# Reading side-chain swaps in a minibinder against a Comamonadaceae transcriptional regulator

The target is a transcriptional regulator from Comamonadaceae, possibly just one domain of it.

Target sequence: MANTPNPSFIKAISVFGSQAAMARAIGKPAQLINQIKQGERPMPDSWAPLIEEKTAALGSTVFCEALAPAVNWGYLRRAGQALLQRNPAPELAQPTPVGEEVRHG

Starting minibinder: SEEEIEELLEIAAEVLESPSIEKLREAMKRFRRAIKRLEKELKEGELSEEERQKIESFLAKLYYYLVLMRREYRRRRR

The two are predicted to dock like this:
């Protein structure tokens, strides 16, 4: 069936300045970006973190929640924040040695 | 595979809690390789809709943590 282009994706193209600029910034083919803009295919949900990162670096963030609303980004953000807070980036502090063996199971 | 993805997520958790910038760089490289492999599978695959959605879900997690690791990498180099 026909795909409706996500308005937030269109906004992201504008933030990058062009489809070509966006393609270089997120490492994706410009042809795919054009197809998504035209509604010929949906934006893959997995692109959202890259777009958010790169638009944030340009000073005009387009968020994952707007780009891929079906994904539970809140869960991922909470899990990621918890990991960073357990090591709040004191370069001099090492509370636990690295190198313990990890096994699946 | 699911087992490989779970291992990668455990590695991301370990390196984000670790002071080792070298282990963080190594983990980021592993994530990029896994992402490239999964994206190739989506492009070339004769996958069921269920398999396709599962791979997309894995990719979303991998990209999210890759971005988080890049952010942490930049903080540690300062």
């Amino acid at each position: 069936m026909a795909n409706t282009p996500n308005p937030s994706f269109i906004k992201a193209i504008s933030v990058f300045g062009s489809q070509a600029a966006m393609a270089r910034a997120i490492g994706k083919p410009a042809q795919l970006i054009n197809q998504i803009k035209q509604g010929e295919r949906p934006m893959p949900d997995s692109w959202a973190p890259l777009i958010e990162e790169k638009t944030a670096a340009l000073g005009s963030t387009v968020f994952c929640e707007a780009l891929a609303p079906a994904v539970n980004w809140g869960y991922l953000r909470r899990a990621g924040q918890a990991l960073l807070q357990r090591n709040p980036a004191p370069e001099l502090a090492q509370p636990t040695p690295v190198g313990e063996e990890v096994r699946h199971g | 595979s699911e087992e490989e993805i779970e291992e990668l997520l455990e590695i991301a958790a370990e390196v984000l809690e670790s002071p080792s910038i070298e282990k963080l760089r190594e983990a980021m490289k592993r994530f990029r390789r896994a992402i490239k492999r999964l994206e190739k599978e989506l492009k070339e695959g004769e996958l069921s809709e269920e398999e396709r959605q599962k791979i997309e879900s894995f990719l979303a997690k991998l990209y999210y943590y890759l971005v988080l690791m890049r952010r942490e990498y930049r903080r540690r180099r300062r």

All structures here are predicted, and every binding outcome is computed from their interfaces rather than measured.

## Leucine 59 to phenylalanine, alanine 60 to glycine, valine 67 to tyrosine

Problem: On the binder's third helix, Leu59 grazes the target's Ser46, Ala60 rests against it, and Val67 sits against the target's Pro49, Leu50 and Glu53. How does this mutant compare with the starting design?

Solution: It is a far poorer predicted binder, with no reliable docked structure. Tyrosine may crowd valine's site and glycine may loosen the helix, but the effects cannot be separated. The starting design remains the current lead.

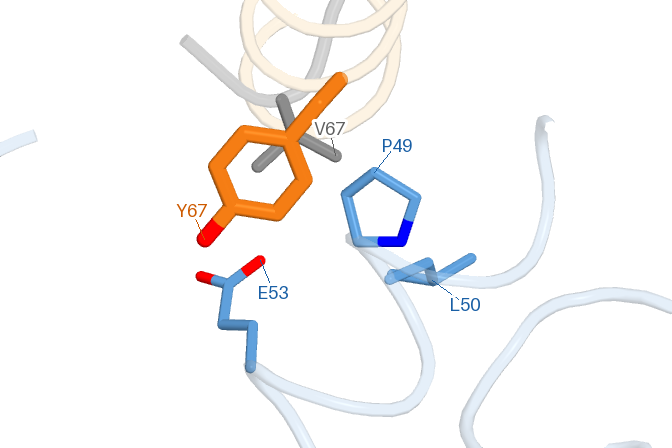
Valine 67 to tyrosine beside the target's Pro49, Leu50 and Glu53, with the old side chain gray, the new one orange and target residues blue. Only one of the repeated predictions is pictured each time, with dashes for its possible hydrogen bonds; the text counts only contacts that most of the models share.

## Glutamate 10 to serine, leucine 59 to asparagine, leucine 68 to phenylalanine

Problem: The binder's Glu10, on the first helix, has no steady partner. Its Leu59 brushes the target's Ser46, and Leu68 lies against the target's Gly80. What follows from swapping all three?

Solution: A large predicted loss, and the swaps are dropped. The mutant cannot be placed reliably. Glycine lets a neighbouring helix approach closely, so phenylalanine could be too bulky there, though the other swaps may contribute.

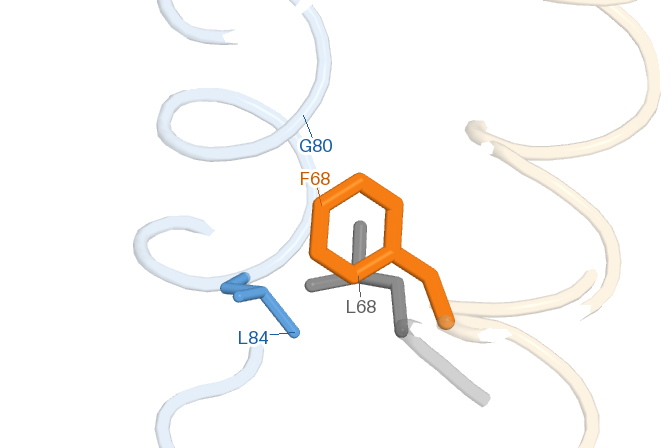
Leucine 68 to phenylalanine, with the target's Gly80 and Leu84.

## Leucine 16 to arginine, leucine 59 to isoleucine, leucine 68 to glycine

Problem: The binder's Leu16 and Leu68 touch the target's Leu83 and Gly80 respectively, while Leu59 skims its Ser46. How much do these leucines matter?

Solution: The modelled interface deteriorates sharply, leaving no trustworthy pose, and the current lead stays. Adding charge at one nonpolar contact while deleting the side chain at another plausibly undermines the packing.

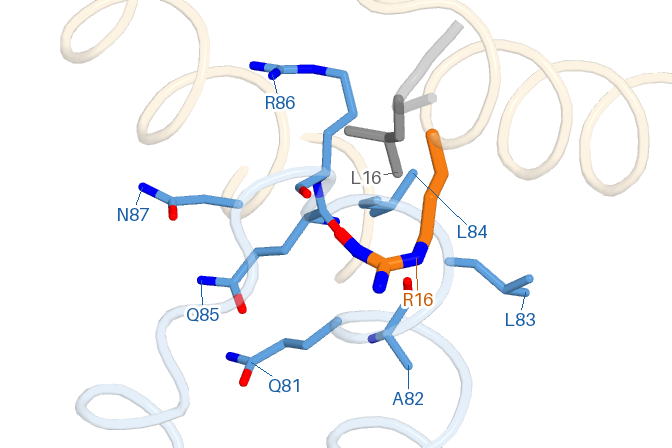
Leucine 16 to arginine beside the target's Gln81 through Asn87.

## Serine 18 to phenylalanine, leucine 59 to arginine, tyrosine 65 to valine

Problem: All three binder residues make only glancing contacts with the target: Ser18, in a loop, with Asn87, Leu59 with Ser46, and Tyr65 with Ala79 and Leu83. Are they free to change?

Solution: Together the swaps are predicted to diminish binding greatly, and none is kept. No dependable complex emerges, and such light contacts do not explain why. Every mutant so far alters Leu59, but never alone, so its role is unresolved.

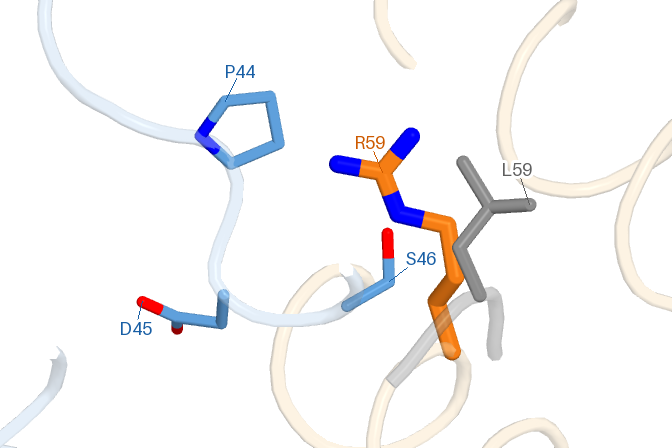
Leucine 59 to arginine near the target's Pro44, Asp45 and Ser46.

## Arginine 71 to methionine

Problem: Arg71, on the binder's third helix, has no lasting contact with the target. What happens when it becomes uncharged?

Solution: The result is a large predicted loss, with no credible pose, so arginine stays. Direct contacts offer no explanation, although the charge might matter at longer range or within the binder.

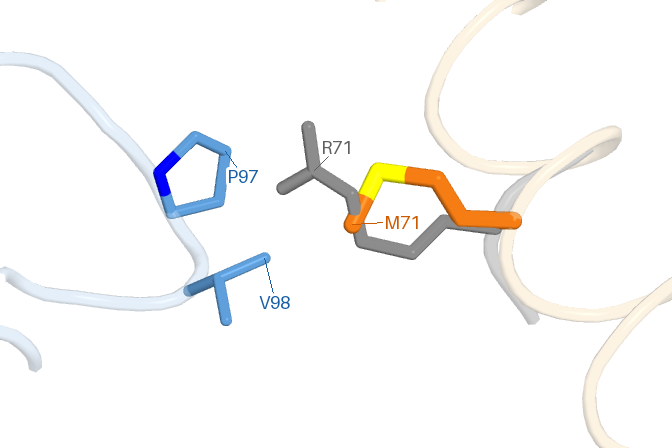
Arginine 71 to methionine, with the target's Pro97 and Val98.

## Glutamate 17 to arginine

Problem: Glu17, on the binder's first helix, leans on the target's Arg86 and forms a salt bridge with it. What does reversing the charge do?

Solution: It is predicted to boost binding, and this mutant becomes the current lead. Arg17 lies against the target's Leu83 and makes a backbone hydrogen bond with its Asn87. Arginine's long hydrocarbon stem suits a leucine neighbour, and the new contacts apparently outweigh the like charge of nearby Arg86.

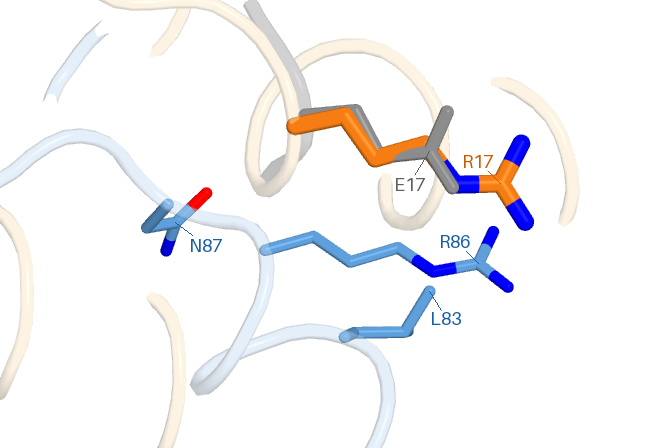
Glutamate 17 to arginine among the target's Leu83, Arg86 and Asn87.

## Alanine 13 to lysine

Problem: One turn from Arg17, the binder's Ala13 also touches the target's Leu83. How does a longer, charged side chain fare here?

Solution: Predicted binding is essentially unchanged, and alanine is retained. Lys13 still meets Leu83, probably through its stem, but gains no new partner. Elsewhere, the binder's Tyr64 loses its packing against the target's Arg77.

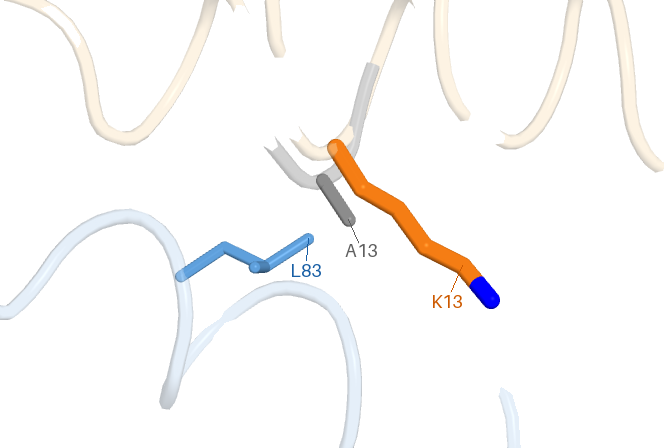
Alanine 13 to lysine beside the target's Leu83.

## Tyrosine 63 to asparagine

Problem: Tyr63, on the binder's third helix, hydrogen-bonds to the target's Lys28 and covers its Ser46, Pro49 and Leu50. Does the ring's size matter?

Solution: The modelled interface holds about level, so the current lead stands. Asn63 still touches Pro49 and Leu50 and hydrogen-bonds to the backbone of Ser46, perhaps compensating for the bond to Lys28. Two other binder contacts with the target lapse: Arg17's bond to Asn87 and Tyr64's packing on Trp73.

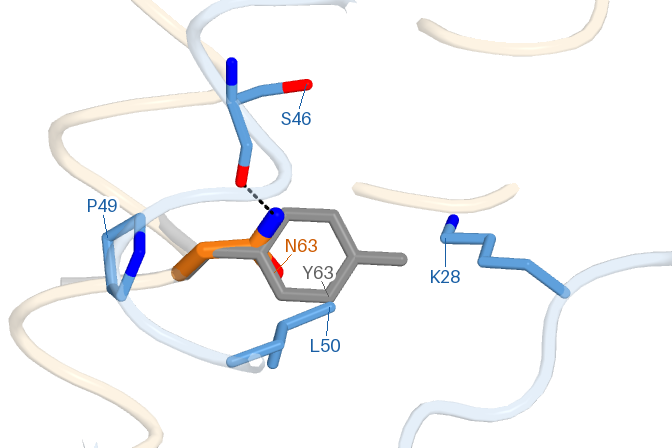
Tyrosine 63 to asparagine, with the target's Lys28, Ser46, Pro49 and Leu50.

## Glutamate 72 to alanine

Problem: In the current lead, Glu72 on the third helix rests against the target's Leu84. What comes of shortening it?

Solution: The mutant is a poorer predicted binder and is set aside. Ala72 has no steady target contact, suggesting that it cannot reach Leu84. The Arg17 and Tyr64 contacts lost in the previous mutant vanish here too, but they cost little there.

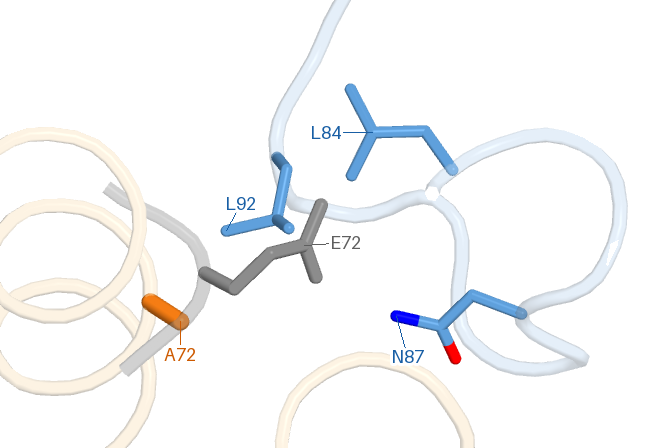
Glutamate 72 to alanine near the target's Leu84, Asn87 and Leu92.

## Glutamate 72 to methionine

Problem: The binder's Glu72 again starts against the target's Leu84. What about a long, nonpolar replacement?

Solution: This too is a predicted loss, and glutamate stays. Met72 only grazes Leu84, and the same two contacts elsewhere disappear. Length alone seems insufficient: both replacements weaken the Leu84 contact and remove a negative charge, and either change could matter.

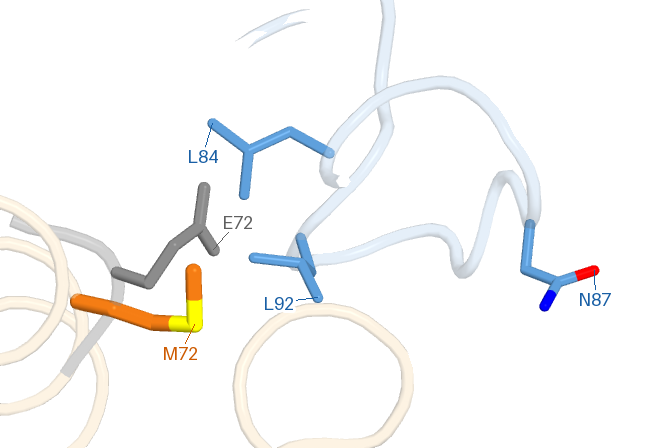
Glutamate 72 to methionine near the target's Leu84, Asn87 and Leu92.

## Arginine 17 to asparagine, arginine 71 to histidine, arginine 74 to glutamine

Problem: The binder's Arg17 contacts the target's Leu83 and Asn87, Arg71 has no steady partner, and Arg74 forms a salt bridge with the target's Glu53. How does the binder fare without these arginines?

Solution: Predicted binding falls steeply, no reliable pose remains, and the swaps are discarded. Losing the salt bridge and Arg17's reach could both hurt, and replacing Arg71 alone has already proved costly.

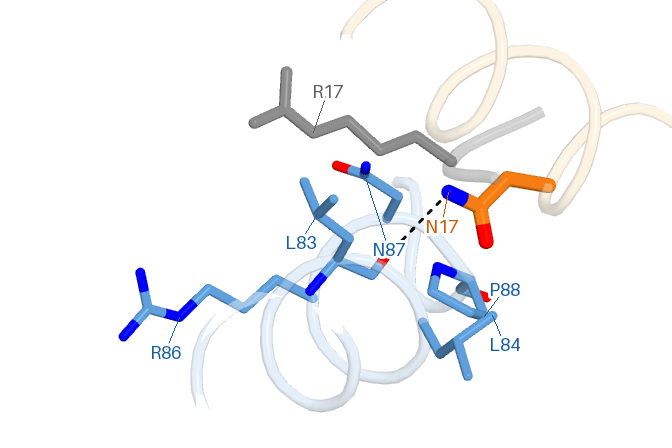
Arginine 17 to asparagine beside the target's Leu83, Leu84, Arg86, Asn87 and Pro88.

## Alanine 13 to lysine, arginine 70 to glutamine, arginine 74 to isoleucine

Problem: The binder's Ala13 touches the target's Leu83. Its Arg70 and Arg74 both pair with the target's Glu53, though Arg70 also lies near the target's positive Lys54. What is the net effect?

Solution: A far poorer predicted binder results, without a convincing pose, so the current lead is kept. Lys13 alone was about neutral, which points toward the arginine swaps. Together they strip Glu53 of both its salt bridges to the binder.

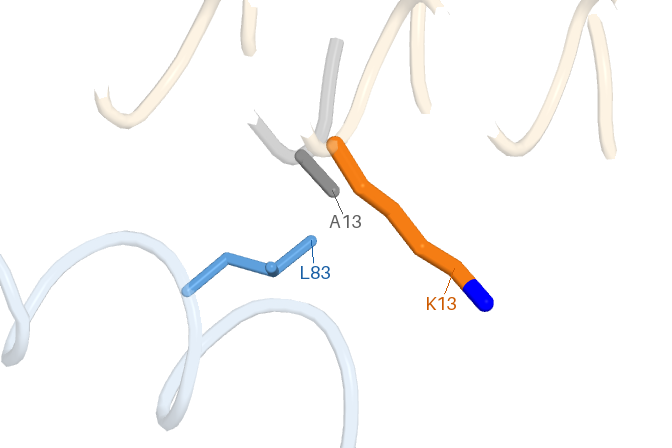
Alanine 13 to lysine, with the target's Leu83.

## Tyrosine 64 to phenylalanine

Problem: Tyr64, on the binder's third helix, nestles among the target's Pro49, Trp73, Leu76 and Arg77. What does removing its hydroxyl do?

Solution: The modelled interface improves, making this the current lead. Phe64 keeps the same neighbours, so the contacts alone do not explain the gain. A plain ring probably suits this largely nonpolar pocket, where a hydroxyl would be costly to bury. The binder's Arg17 loses its bond to the target's Asn87, which therefore appears dispensable.

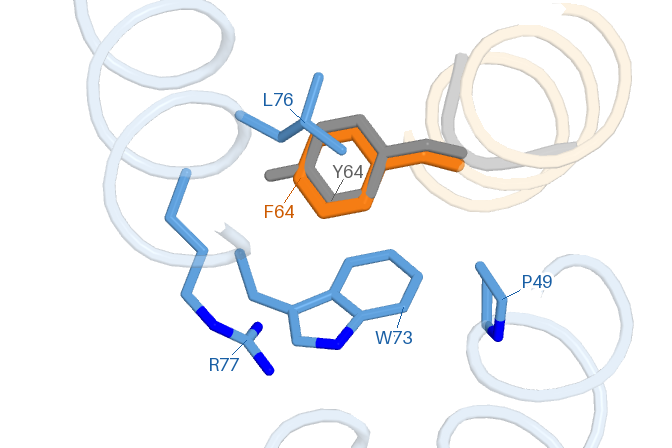
Tyrosine 64 to phenylalanine among the target's Pro49, Trp73, Leu76 and Arg77.

## Alanine 13 to valine, glutamate 56 to glutamine, phenylalanine 64 to histidine

Problem: The binder's Ala13 meets the target's Leu83, Glu56 hydrogen-bonds to the target's Ser46, and Phe64 occupies the pocket beside the target's Trp73. How do these modest changes in shape add up?

Solution: They are predicted to diminish binding severely and are not adopted. The complex cannot be modelled with confidence. Histidine's smaller, polar ring is a likely mismatch for the pocket, though it is not tested alone.

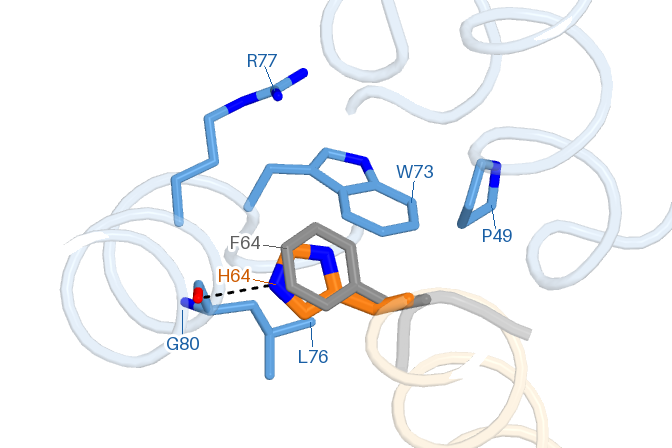
Phenylalanine 64 to histidine, with the target's Pro49, Trp73, Leu76, Arg77 and Gly80.

## Glutamate 39 to arginine

Problem: Glu39, on the binder's second helix, forms a salt bridge with the target's Lys28. How does this charge reversal turn out?

Solution: It brings a large predicted loss, and glutamate stays. Arg39 puts positive charge beside Lys28 and, unlike Arg17, gains no packing of its own. The binder's Ala60 shifts from the target's Ser46 to Asp45, and Val67 loses the target's Leu50, suggesting that repulsion displaces the binder.

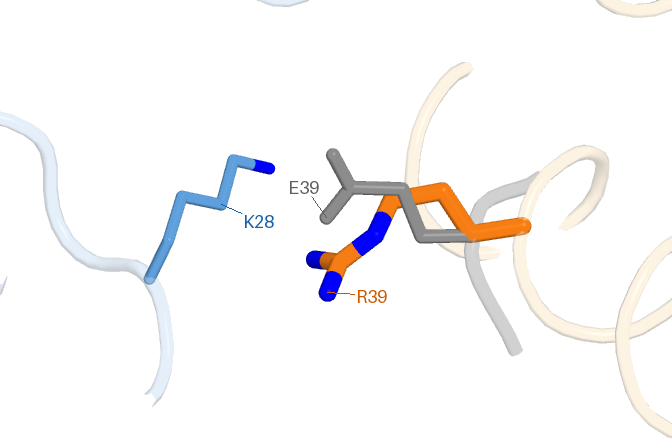
Glutamate 39 to arginine beside the target's Lys28.

## Glutamate 39 to alanine, phenylalanine 64 to glutamate, arginine 70 to histidine

Problem: The binder's Glu39 and Arg70 pair with the target's Lys28 and Glu53 respectively, while Phe64 fills the pocket at the target's Trp73. What happens when all three change?

Solution: The modelled interface deteriorates badly, with no dependable pose, and the current lead is unchanged. Two salt bridges lose their binder partners, and a carboxylate faces a mostly nonpolar pocket. Any of these could be responsible.

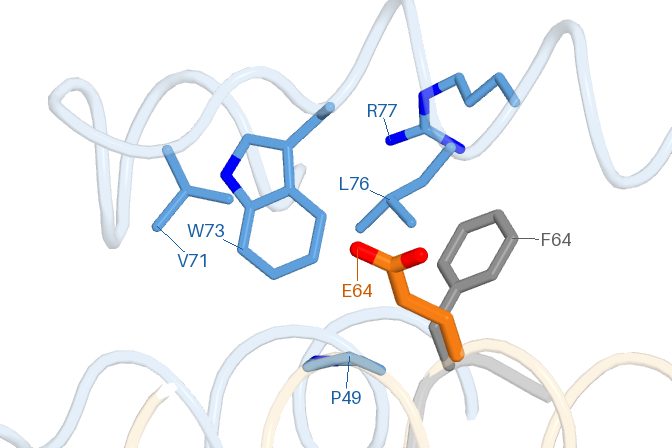
Phenylalanine 64 to glutamate, laid onto the earlier design's pose, with the target's Pro49, Val71, Trp73, Leu76 and Arg77.

## Leucine 68 to glutamine

Problem: In the current lead, Leu68 lies across the target's Gly80 and Leu84. How does a polar side chain of similar size compare?

Solution: It is a poorer predicted binder, so leucine is kept. Gln68 makes no steady target contact. Its amide presumably prefers water to this nonpolar patch.

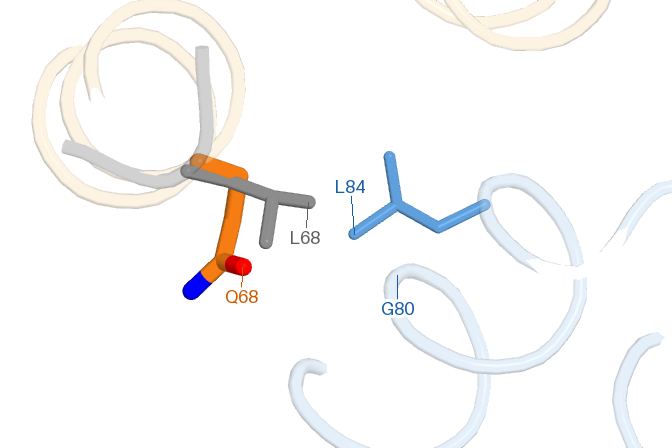
Leucine 68 to glutamine beside the target's Gly80 and Leu84.

## Phenylalanine 58 to glycine, alanine 60 to valine, glutamate 72 to methionine

Problem: On the binder's third helix, Phe58 has no steady target contact, Ala60 touches the target's Ser46, and Glu72 now only brushes the target's Leu84. What do these swaps do together?

Solution: They give a large predicted gain, and all are carried forward. Val60 reaches the target's Asp45 and Trp73 as well as Ser46, while Gly58 has no steady partner and Met72 just skims Leu84. Valine filling spare room is the likeliest explanation, especially as Met72 alone was unfavorable in an earlier lead, but no mutant isolates it.

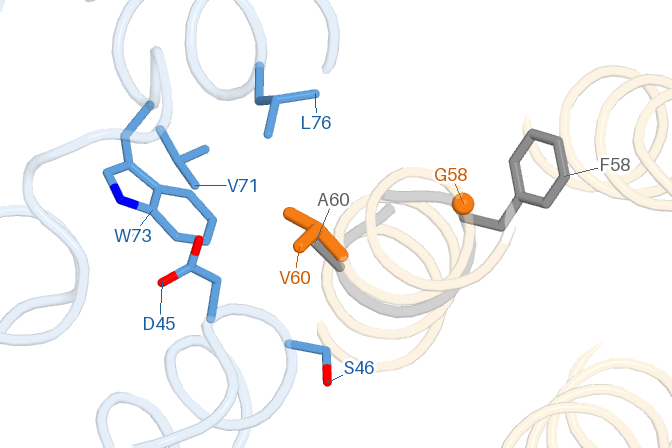
Alanine 60 to valine and phenylalanine 58 to glycine, with the target's Asp45, Ser46, Val71, Trp73 and Leu76.

## What this target wants from a binder

That last mutant is the best design overall, a far better predicted binder than the start, with a confidently modelled interface. It carries Arg17, Gly58, Val60, Phe64 and Met72.

Final sequence: SEEEIEELLEIAAEVLRSPSIEKLREAMKRFRRAIKRLEKELKEGELSEEERQKIESGLVKLYFYLVLMRRMYRRRRR

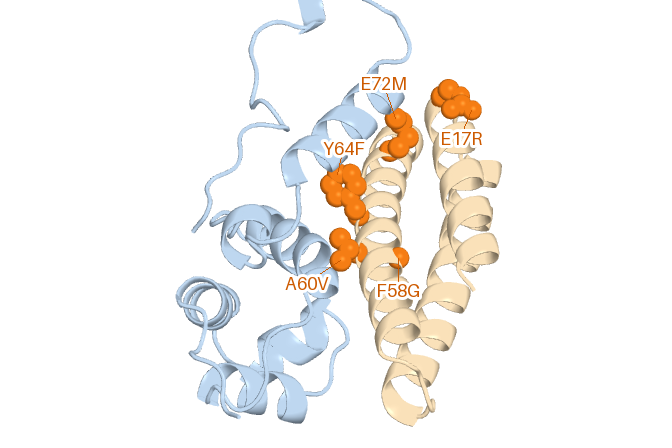
The final complex, with the target pale blue, the binder pale orange and side chains that differ from the start as orange spheres.

The predictions favor nonpolar packing along the binder's third helix: phenylalanine at 64 against the target's Trp73, Leu76 and Arg77, leucine at 68 over Gly80, and probably valine at 60 beside Asp45, Ser46 and Trp73. The binder's Val67 and Tyr63 cover the target's Pro49 and Leu50, although asparagine serves about equally at 63. On the first helix, Ala13, Leu16 and Arg17 gather around the target's Leu83, with arginine preferred to glutamate at 17.

Around this packing, the predictions favor complementary charges: the binder's Glu39 facing the target's Lys28, and Arg70 and Arg74 facing the target's Glu53. They argue against positive charge at binder position 39, a polar side chain at 68, and replacing Arg71 despite its lack of steady contacts. Histidine or glutamate at 64 and bulky rings at 67 or 68 also look risky, though that evidence comes only from combined swaps.